Engineer: An aromatic phenylalanine sits on one of the target's helices, between acidic neighbors. The target is a ribosomal subunit interface protein from Alphaproteobacteria, possibly a single domain of it, and the binder is a nanobody.

The target sequence is MQVILHNHDAVHGFESAQEFAEDVLGRALKGKSDKLTRVEIWISDENSHKGGADDKRCSMEAHPKGRKPVGVKNFAADIPAAIRGAATKLSHALEHELRK

The starting nanobody is QVQLVESGGGLVQTGGSLRLSCAASGRTSSIYWMGWFRQAPGKEREFVSSILWSDGYTFYANSVKGRFTISRDNAKNTVYLQMNSLKAEDTAVYYCAAITTSSLRYSSSSKYGYWGQGTQVTVSS

The predicted pose of the binder on its target:
């Protein structure tokens, strides 16, 4: 399973989020990662909720072998929480998809 | 400014256990990561373990996975390293360190801005 982090311009100071994301996904997708070719990740600073604090977005798209992609998104107050929450949602969505 | 004080080092036989403690004081609300590094004589300082202070998510070097456990007590501003199944290769000075900036490079010693003075762990056969 390859982890591809698309993090070009919105996340200054998080140049090494690759290591963090790989560890988080490795744990969250244990037992599922051999059924995937890759997981793609997008992180952005979203102002989608006025007055709120949860403006960091993490989107993930898993690519199961021989099946259509599975996508999730998560908002949180900081980037680590956004990544962890997205990984959890992805694990649950993959369980559901792989059960079909 | 953050101050870090390690304790719990000592001499132990192969296969034994030790628990290290690191108490943080000062501007502890600025702590983002607390971690452990170690340095054996003639070797470079290496990453052992780190914990994300906000929610307790943990990371380990491959050489210690399954044997060492990092944990925290937020009320005491203290991080612990439980070391089990100790080997001669674990002999080193163990340093507590803290990151107070928003960095996810938890294994890079250059990102840790505050360091304790170290505590010696010696594992004899």
């Amino acid at each position: 399973m390859q982890v591809i982090l698309h993090n070009h311009d919105a996340v200054h100071g998080f140049e090494s989020a690759q290591e963090f994301a790989e560890d988080v996904l490795g744990r969250a997708l244990k037992g599922k990662s051999d059924k995937l070719t890759r997981v793609e990740i997008w992180i952005s600073d979203e102002n989608s909720h006025k007055g709120g604090a949860d403006d960091k977005r993490c989107s993930m798209e898993a690519h199961p072998k021989g099946r259509k992609p599975v996508g999730v998104k998560n908002f949180a107050a900081d980037i680590p929480a956004a990544i962890r929450g997205a990984a959890t949602k992805l694990s649950h969505a993959l369980e559901h998809e792989l059960r079909k | 400014q953050v101050q870090l004080v390690e304790s719990g080092g000592g001499l132990v036989q192969t296969g034994g256990s030790l628990r290290l403690s690191c108490a943080a004081s000062g501007r502890t609300s600025s702590i983002y990561w607390m971690g452990w590094f170690r340095q054996a004589p003639g070797k470079e300082r290496e990453f052992v373990s780190s914990i994300l202070w906000s929610d307790g998510y943990t990371f380990y070097a491959n050489s210690v996975k399954g044997r060492f456990t990092i944990s925290r007590d937020n009320a005491k501003n203290t991080v612990y390293l439980q070391m089990n199944s100790l080997k001669a290769e674990d002999t080193a000075v163990y340093y507590c360190a803290a990151i107070t900036t928003s960095s996810l490079r938890y294994s890079s010693s250059s990102k840790y801005g505050y360091w304790g003075q170290g505590t010696q762990v010696t594992v004899s056969s």

Analyst: That is the target's Phe20, numbering each chain sequentially rather than by an antibody scheme. The nanobody reaches this site with all three CDR loops. Every structure and binding effect here is computed, and nothing is measured.

Engineer: Is tryptophan in place of the binder's Ser107, in CDR3, deleterious to binding?

Analyst: No, it is predicted to be advantageous, and becomes the current lead. Serine's hydrogen bond to the target's Glu19 gives way to a broad ring lying against that residue, which probably buries more surface. Other contacts shift too: binder Tyr32 reaches target Asp78 and Pro80, and binder Leu52 reaches Ala81, while binder Tyr57 leaves Val24 and Arg27, and binder Thr58 loses its backbone hydrogen bond to Arg27.

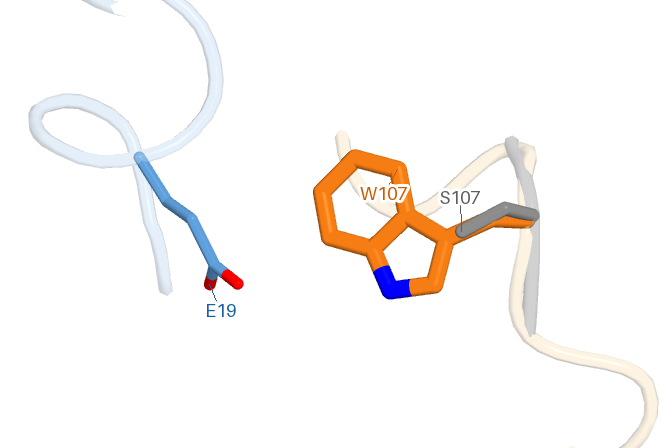
Tryptophan in place of Ser107 beside target Glu19, with the old binder laid onto the new pose, the old side chain gray, the new one orange and the target blue. The close-ups each come from a single predicted structure, whose polar contacts are dashed; the text follows the consensus of the predictions, so the two can differ.

Engineer: Suppose someone swaps in threonine in place of Ser54, in CDR2. Is that an upgrade?

Analyst: No, a large predicted downgrade, with no reliable docking arrangement. Serine hydrogen-bonds to the target's Asp78. Threonine keeps the hydroxyl, but its extra methyl may crowd the loop or turn that hydroxyl away.

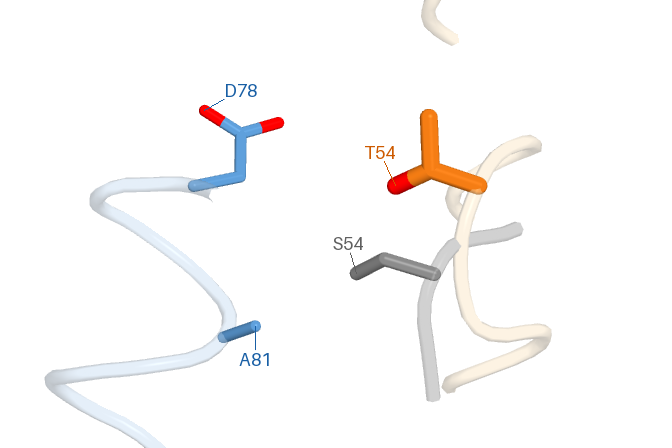
Threonine in place of Ser54, with target Asp78 and Ala81.

Engineer: Would glutamate in place of Tyr57, also in CDR2, make it bind any differently from the current lead?

Analyst: Yes, far more weakly by prediction, and the complex becomes uncertain. The tyrosine rests against the target's Arg84. An opposite charge looks attractive, but the binder's Asp55 already pairs with that arginine, and a flat ring may be the more useful partner.

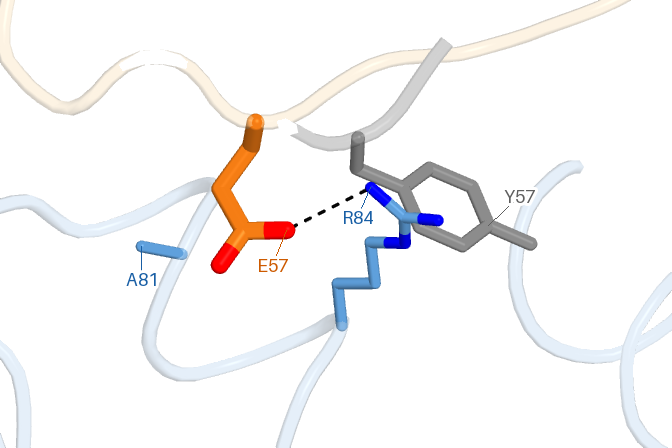
Glutamate in place of Tyr57, with target Ala81 and Arg84.

Engineer: Is asparagine in place of Tyr57 deleterious?

Analyst: Yes, deleterious in the model. Asparagine hydrogen-bonds to the target's Arg84, but the binder's Phe59 loses touch with Val24. New polar links from binder Tyr32, Ser102 and Lys111 to target Asp78, Gly13 and Glu15, respectively, apparently cannot make up for the lost nonpolar contact.

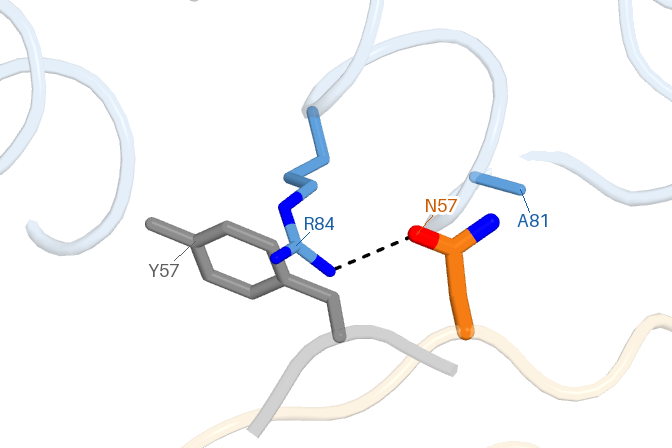
Asparagine in place of Tyr57, with target Ala81 and Arg84.

Engineer: Would tyrosine in place of Trp33, in CDR1, be an upgrade?

Analyst: No, the prediction is a steep downgrade, without a trustworthy binding mode. Tryptophan touches the target's Phe20 and Pro80. Tyrosine remains aromatic, but it may push a hydroxyl into this greasy patch with nothing to bond to.

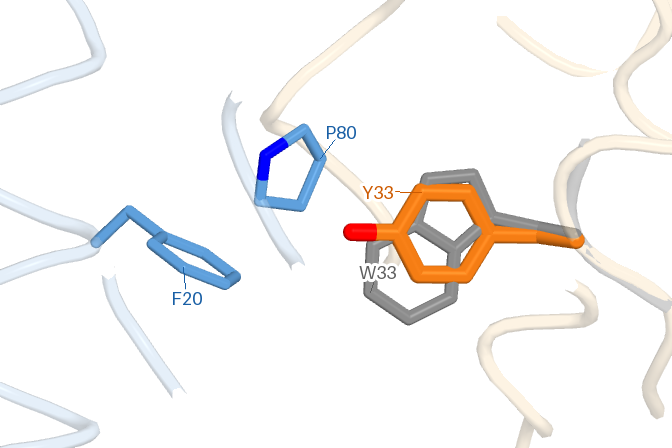
Tyrosine in place of Trp33, with target Phe20 and Pro80.

Engineer: Does tyrosine in place of Arg105, in CDR3, change how it binds?

Analyst: Yes, binding is expected to be much weaker, and the placement is doubtful. Arginine runs along the target's Glu15 and Ser16 and forms a salt bridge with Glu19. A neutral ring cannot supply that charge, which this acidic stretch seems to need.

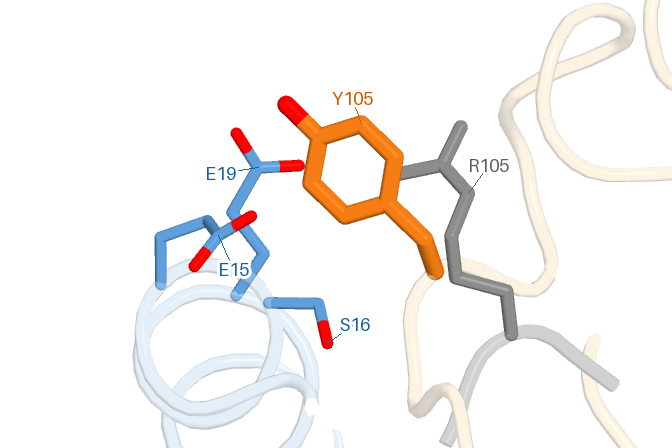
Tyrosine in place of Arg105, with target Glu15, Ser16 and Glu19.

Engineer: Does methionine in place of Leu52, in CDR2, harm binding?

Analyst: Yes, severely, according to the model, which cannot settle on a complex. Leucine nestles against the target's Pro80 and Ala81. Methionine is also hydrophobic, but longer and more flexible, so compact shape probably matters here.

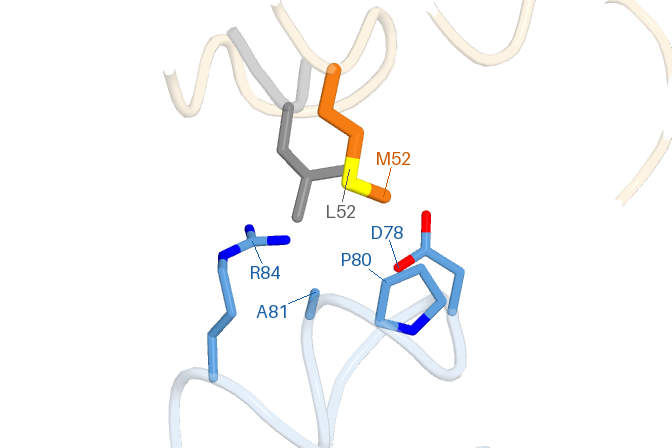
Methionine in place of Leu52, with target Asp78, Pro80, Ala81 and Arg84.

Engineer: Suppose we put serine in place of Tyr106, in CDR3. An upgrade?

Analyst: No, a major computed downgrade, leaving the docking unresolved. Tyrosine sets its ring against the target's Phe20 and hydrogen-bonds to Asp23. Serine has a hydroxyl too, but no ring and probably too little reach.

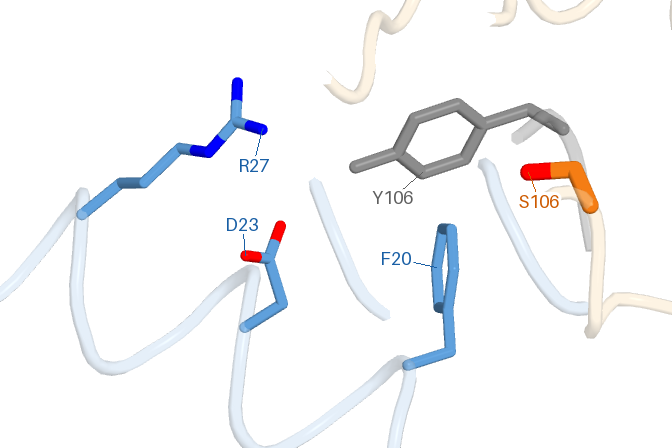
Serine in place of Tyr106, with target Phe20, Asp23 and Arg27.

Engineer: Would asparagine in place of Tyr106 bind any differently from the current lead?

Analyst: Yes, far more weakly in the prediction, again with no dependable placement. An amide could in principle bond to the target's Asp23, but it offers little to cover Phe20, so polarity alone seems insufficient.

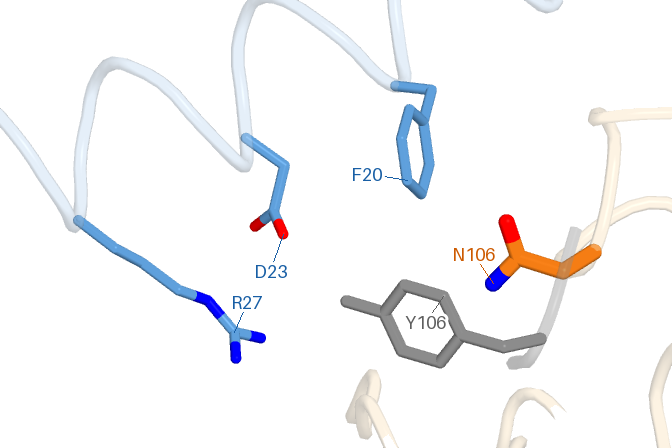
Asparagine in place of Tyr106, with target Phe20, Asp23 and Arg27.

Engineer: Is glutamine in place of Tyr57 deleterious?

Analyst: Yes, it is predicted to weaken binding. Glutamine keeps contact with the target's Arg84 and adds Ala81, and the binder's Thr58 gains a backbone hydrogen bond to Arg84. But binder Asp55 loses its salt bridge, and binder Phe59 leaves Val24. Even with binder Lys65 no longer near the like charge of target Arg27, the trade is unfavorable. The tyrosine may help hold its neighbors in position.

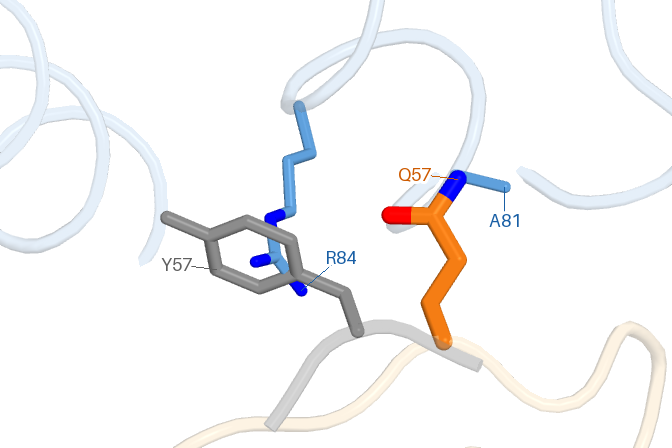
Glutamine in place of Tyr57, with target Ala81 and Arg84.

Engineer: Would swapping in arginine in place of Tyr106 count as an upgrade?

Analyst: No, a large downgrade in the model, with the bound arrangement in doubt. Arginine might pair with the target's Asp23, but it gives up the aromatic contact with Phe20 and could bring positive charge near the target's Arg27.

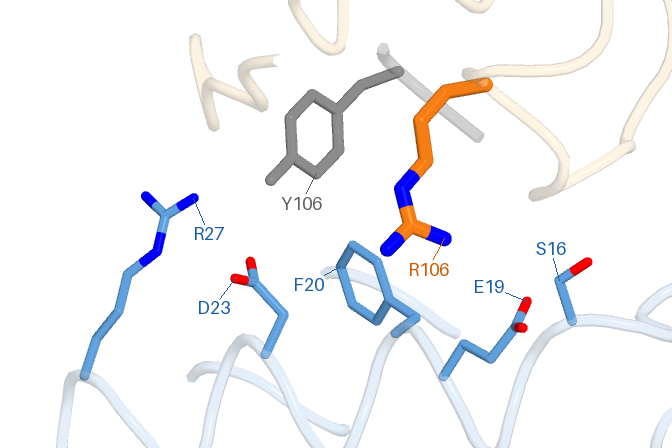
Arginine in place of Tyr106, with target Ser16, Glu19, Phe20, Asp23 and Arg27.

Engineer: Does lysine in place of Tyr57 make any difference to binding?

Analyst: Yes, it should bind much more weakly, and no convincing complex is predicted. The ring against the target's Arg84 is replaced by a like charge. Repulsion may contribute, but glutamate fares badly too. Either charge seems to suit this position less than an amide, and an amide less than tyrosine.

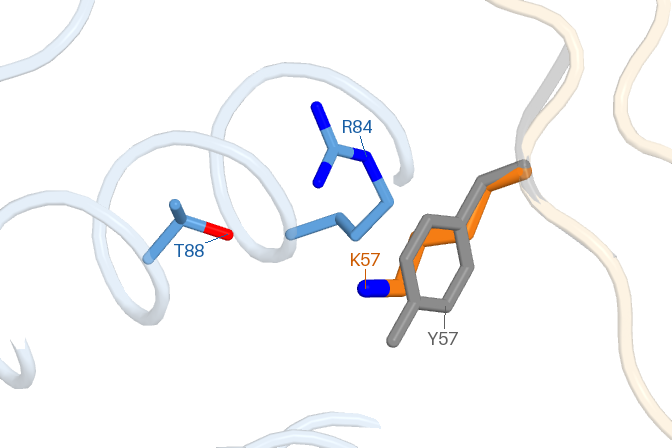
Lysine in place of Tyr57, with the variant laid onto the earlier design's pose near target Arg84 and Thr88.

Engineer: Is isoleucine in place of Leu104, in CDR3, harmful?

Analyst: Yes, very harmful by prediction, and the binder has no secure placement. Leucine fits among the target's Phe14, Ala17, Phe20 and Pro80. Isoleucine has the same volume but branches closer to the backbone, which suggests that this hydrophobic pocket selects for shape.

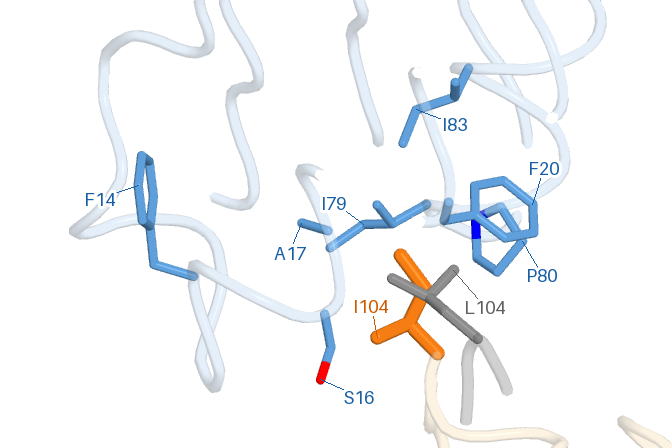
Isoleucine in place of Leu104, with target residues including Phe14, Ala17, Phe20 and Pro80.

Engineer: Suppose it is phenylalanine in place of Arg105. Is that an upgrade?

Analyst: No, a sharp predicted downgrade, with the docking unclear. Like tyrosine, it cannot form arginine's salt bridge to the target's Glu19. The two rings fare alike, which points toward the lost charge or flexibility as the cause.

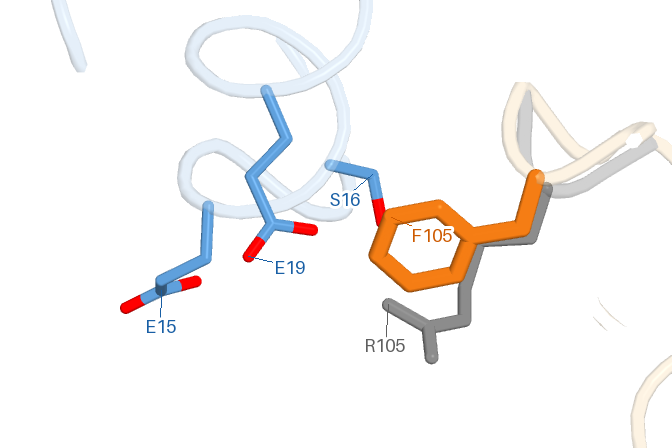
Phenylalanine in place of Arg105, with target Glu15, Ser16 and Glu19.

Engineer: Would glycine in place of Tyr106 leave binding any different?

Analyst: Yes, far weaker as modelled, with no credible bound structure. Glycine leaves no side chain to meet the target's Phe20 or Asp23, and may loosen the loop. Like serine, asparagine and arginine, it lacks tyrosine's pairing of ring and hydroxyl.

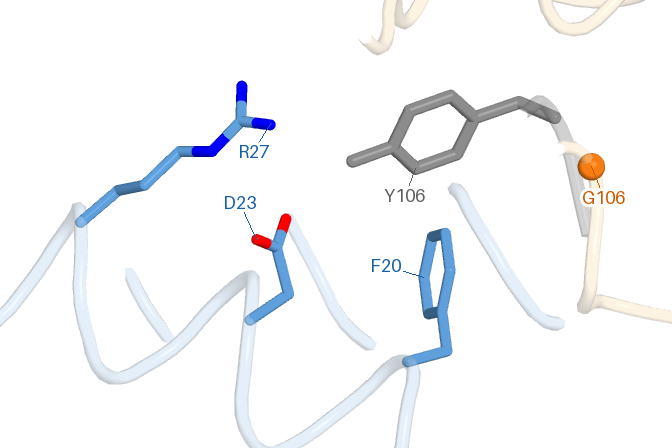
Glycine in place of Tyr106, with target Phe20, Asp23 and Arg27.

Engineer: Is glutamine in place of Asp55, in CDR2, deleterious?

Analyst: Yes, the model finds it deleterious. Glutamine still touches the target's Ala81 but gives up the salt bridge to Arg84, the likeliest cause. Binder Tyr32 also leaves Asp78, and binder Leu52 leaves Ala81. The gains fall short: binder Tyr57 meets Ala81, and binder Thr58 and Ser102 form hydrogen bonds with Arg84 and Gly13, respectively.

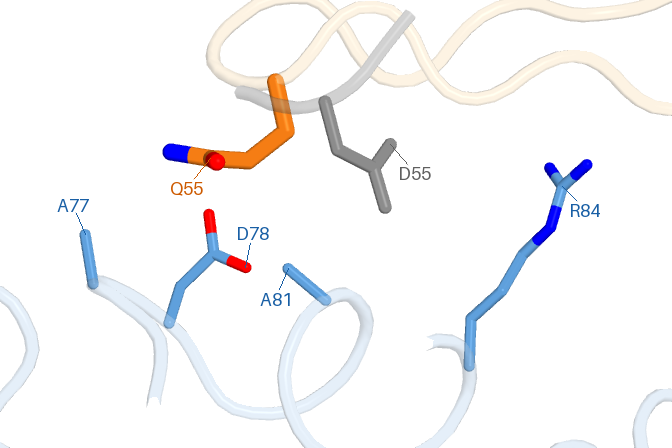
Glutamine in place of Asp55, with target Ala77, Asp78, Ala81 and Arg84.

Engineer: Would phenylalanine in place of Trp33 be an upgrade?

Analyst: Yes, a predicted upgrade, and it joins Trp107 in the current lead. The smaller ring stays against the target's Phe20 but lets go of Pro80, as does the binder's Tyr32. Meanwhile binder Leu52 reaches Arg84, and binder Ser102 hydrogen-bonds to the backbone of Gly13. Less bulk may let the loops settle better. Since tyrosine differs only by its hydroxyl, that group is probably what this patch rejects.

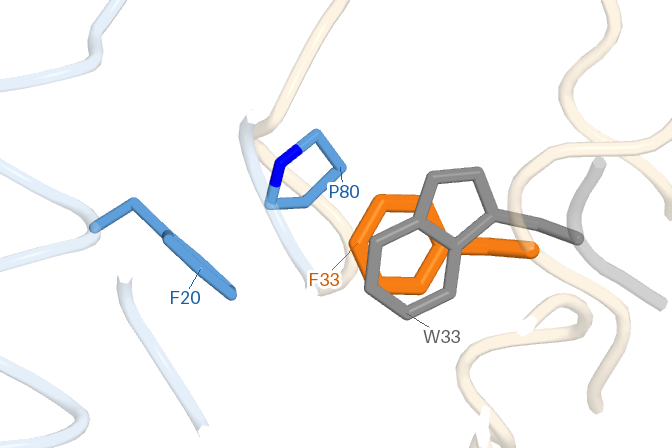
Phenylalanine in place of Trp33, with target Phe20 and Pro80.

Engineer: Would asparagine in place of Ser103, in CDR3, bind any differently from the current lead?

Analyst: Yes, more strongly by prediction, so the edit is kept. Serine only grazes the target's Glu15, whereas asparagine hydrogen-bonds to both Glu15 and Ser16. Its longer reach and its amide, able to donate and accept, seem well matched to this polar loop.

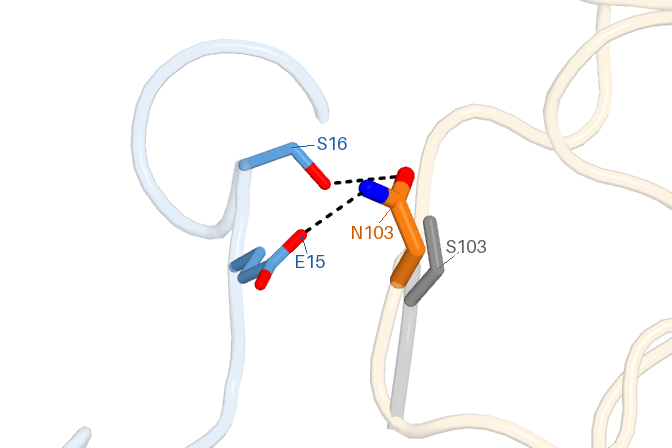
Asparagine in place of Ser103, with target Glu15 and Ser16.

Engineer: Which design comes out best overall?

Analyst: The one carrying Phe33, Asn103 and Trp107. It is predicted to bind far better than the start, though confidence in its interface is only moderate.

Its sequence is QVQLVESGGGLVQTGGSLRLSCAASGRTSSIYFMGWFRQAPGKEREFVSSILWSDGYTFYANSVKGRFTISRDNAKNTVYLQMNSLKAEDTAVYYCAAITTSNLRYWSSSKYGYWGQGTQVTVSS

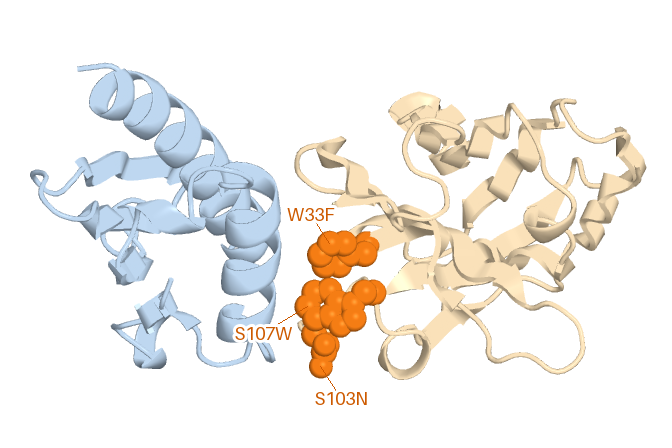
The whole final complex, with the target pale blue, the binder pale orange and the side chains that differ from the start as orange spheres.

Engineer: So what does this target want from a binder?

Analyst: The predictions favor a closely fitted nonpolar center around the target's Phe20 and Pro80. On the binder, that means leucine at 104 and 52 and phenylalanine at 33, with Phe59 covering target Phe20, Val24 and Arg27. They favor binder Tyr106, which in the final model lies against Phe20 and hydrogen-bonds to Asp23 and Arg27, and a broad ring at 107 across the target's Glu19, Phe20 and Asp23.

Around that center, they favor matched polar partners: binder Arg105 for target Glu19, binder Asn103 for Glu15 and Ser16, binder Ser54 for Asp78, and binder Asp55 with the ring of Tyr57 for Arg84.

They disfavor removing those salt bridges, trading the tyrosines at 57 or 106 for nonaromatic side chains, and putting tyrosine at 33. Even mild-looking edits, such as isoleucine at 104, methionine at 52 or threonine at 54, are predicted to cost heavily, so the target appears to want the exact shape of a side chain as well as its chemistry.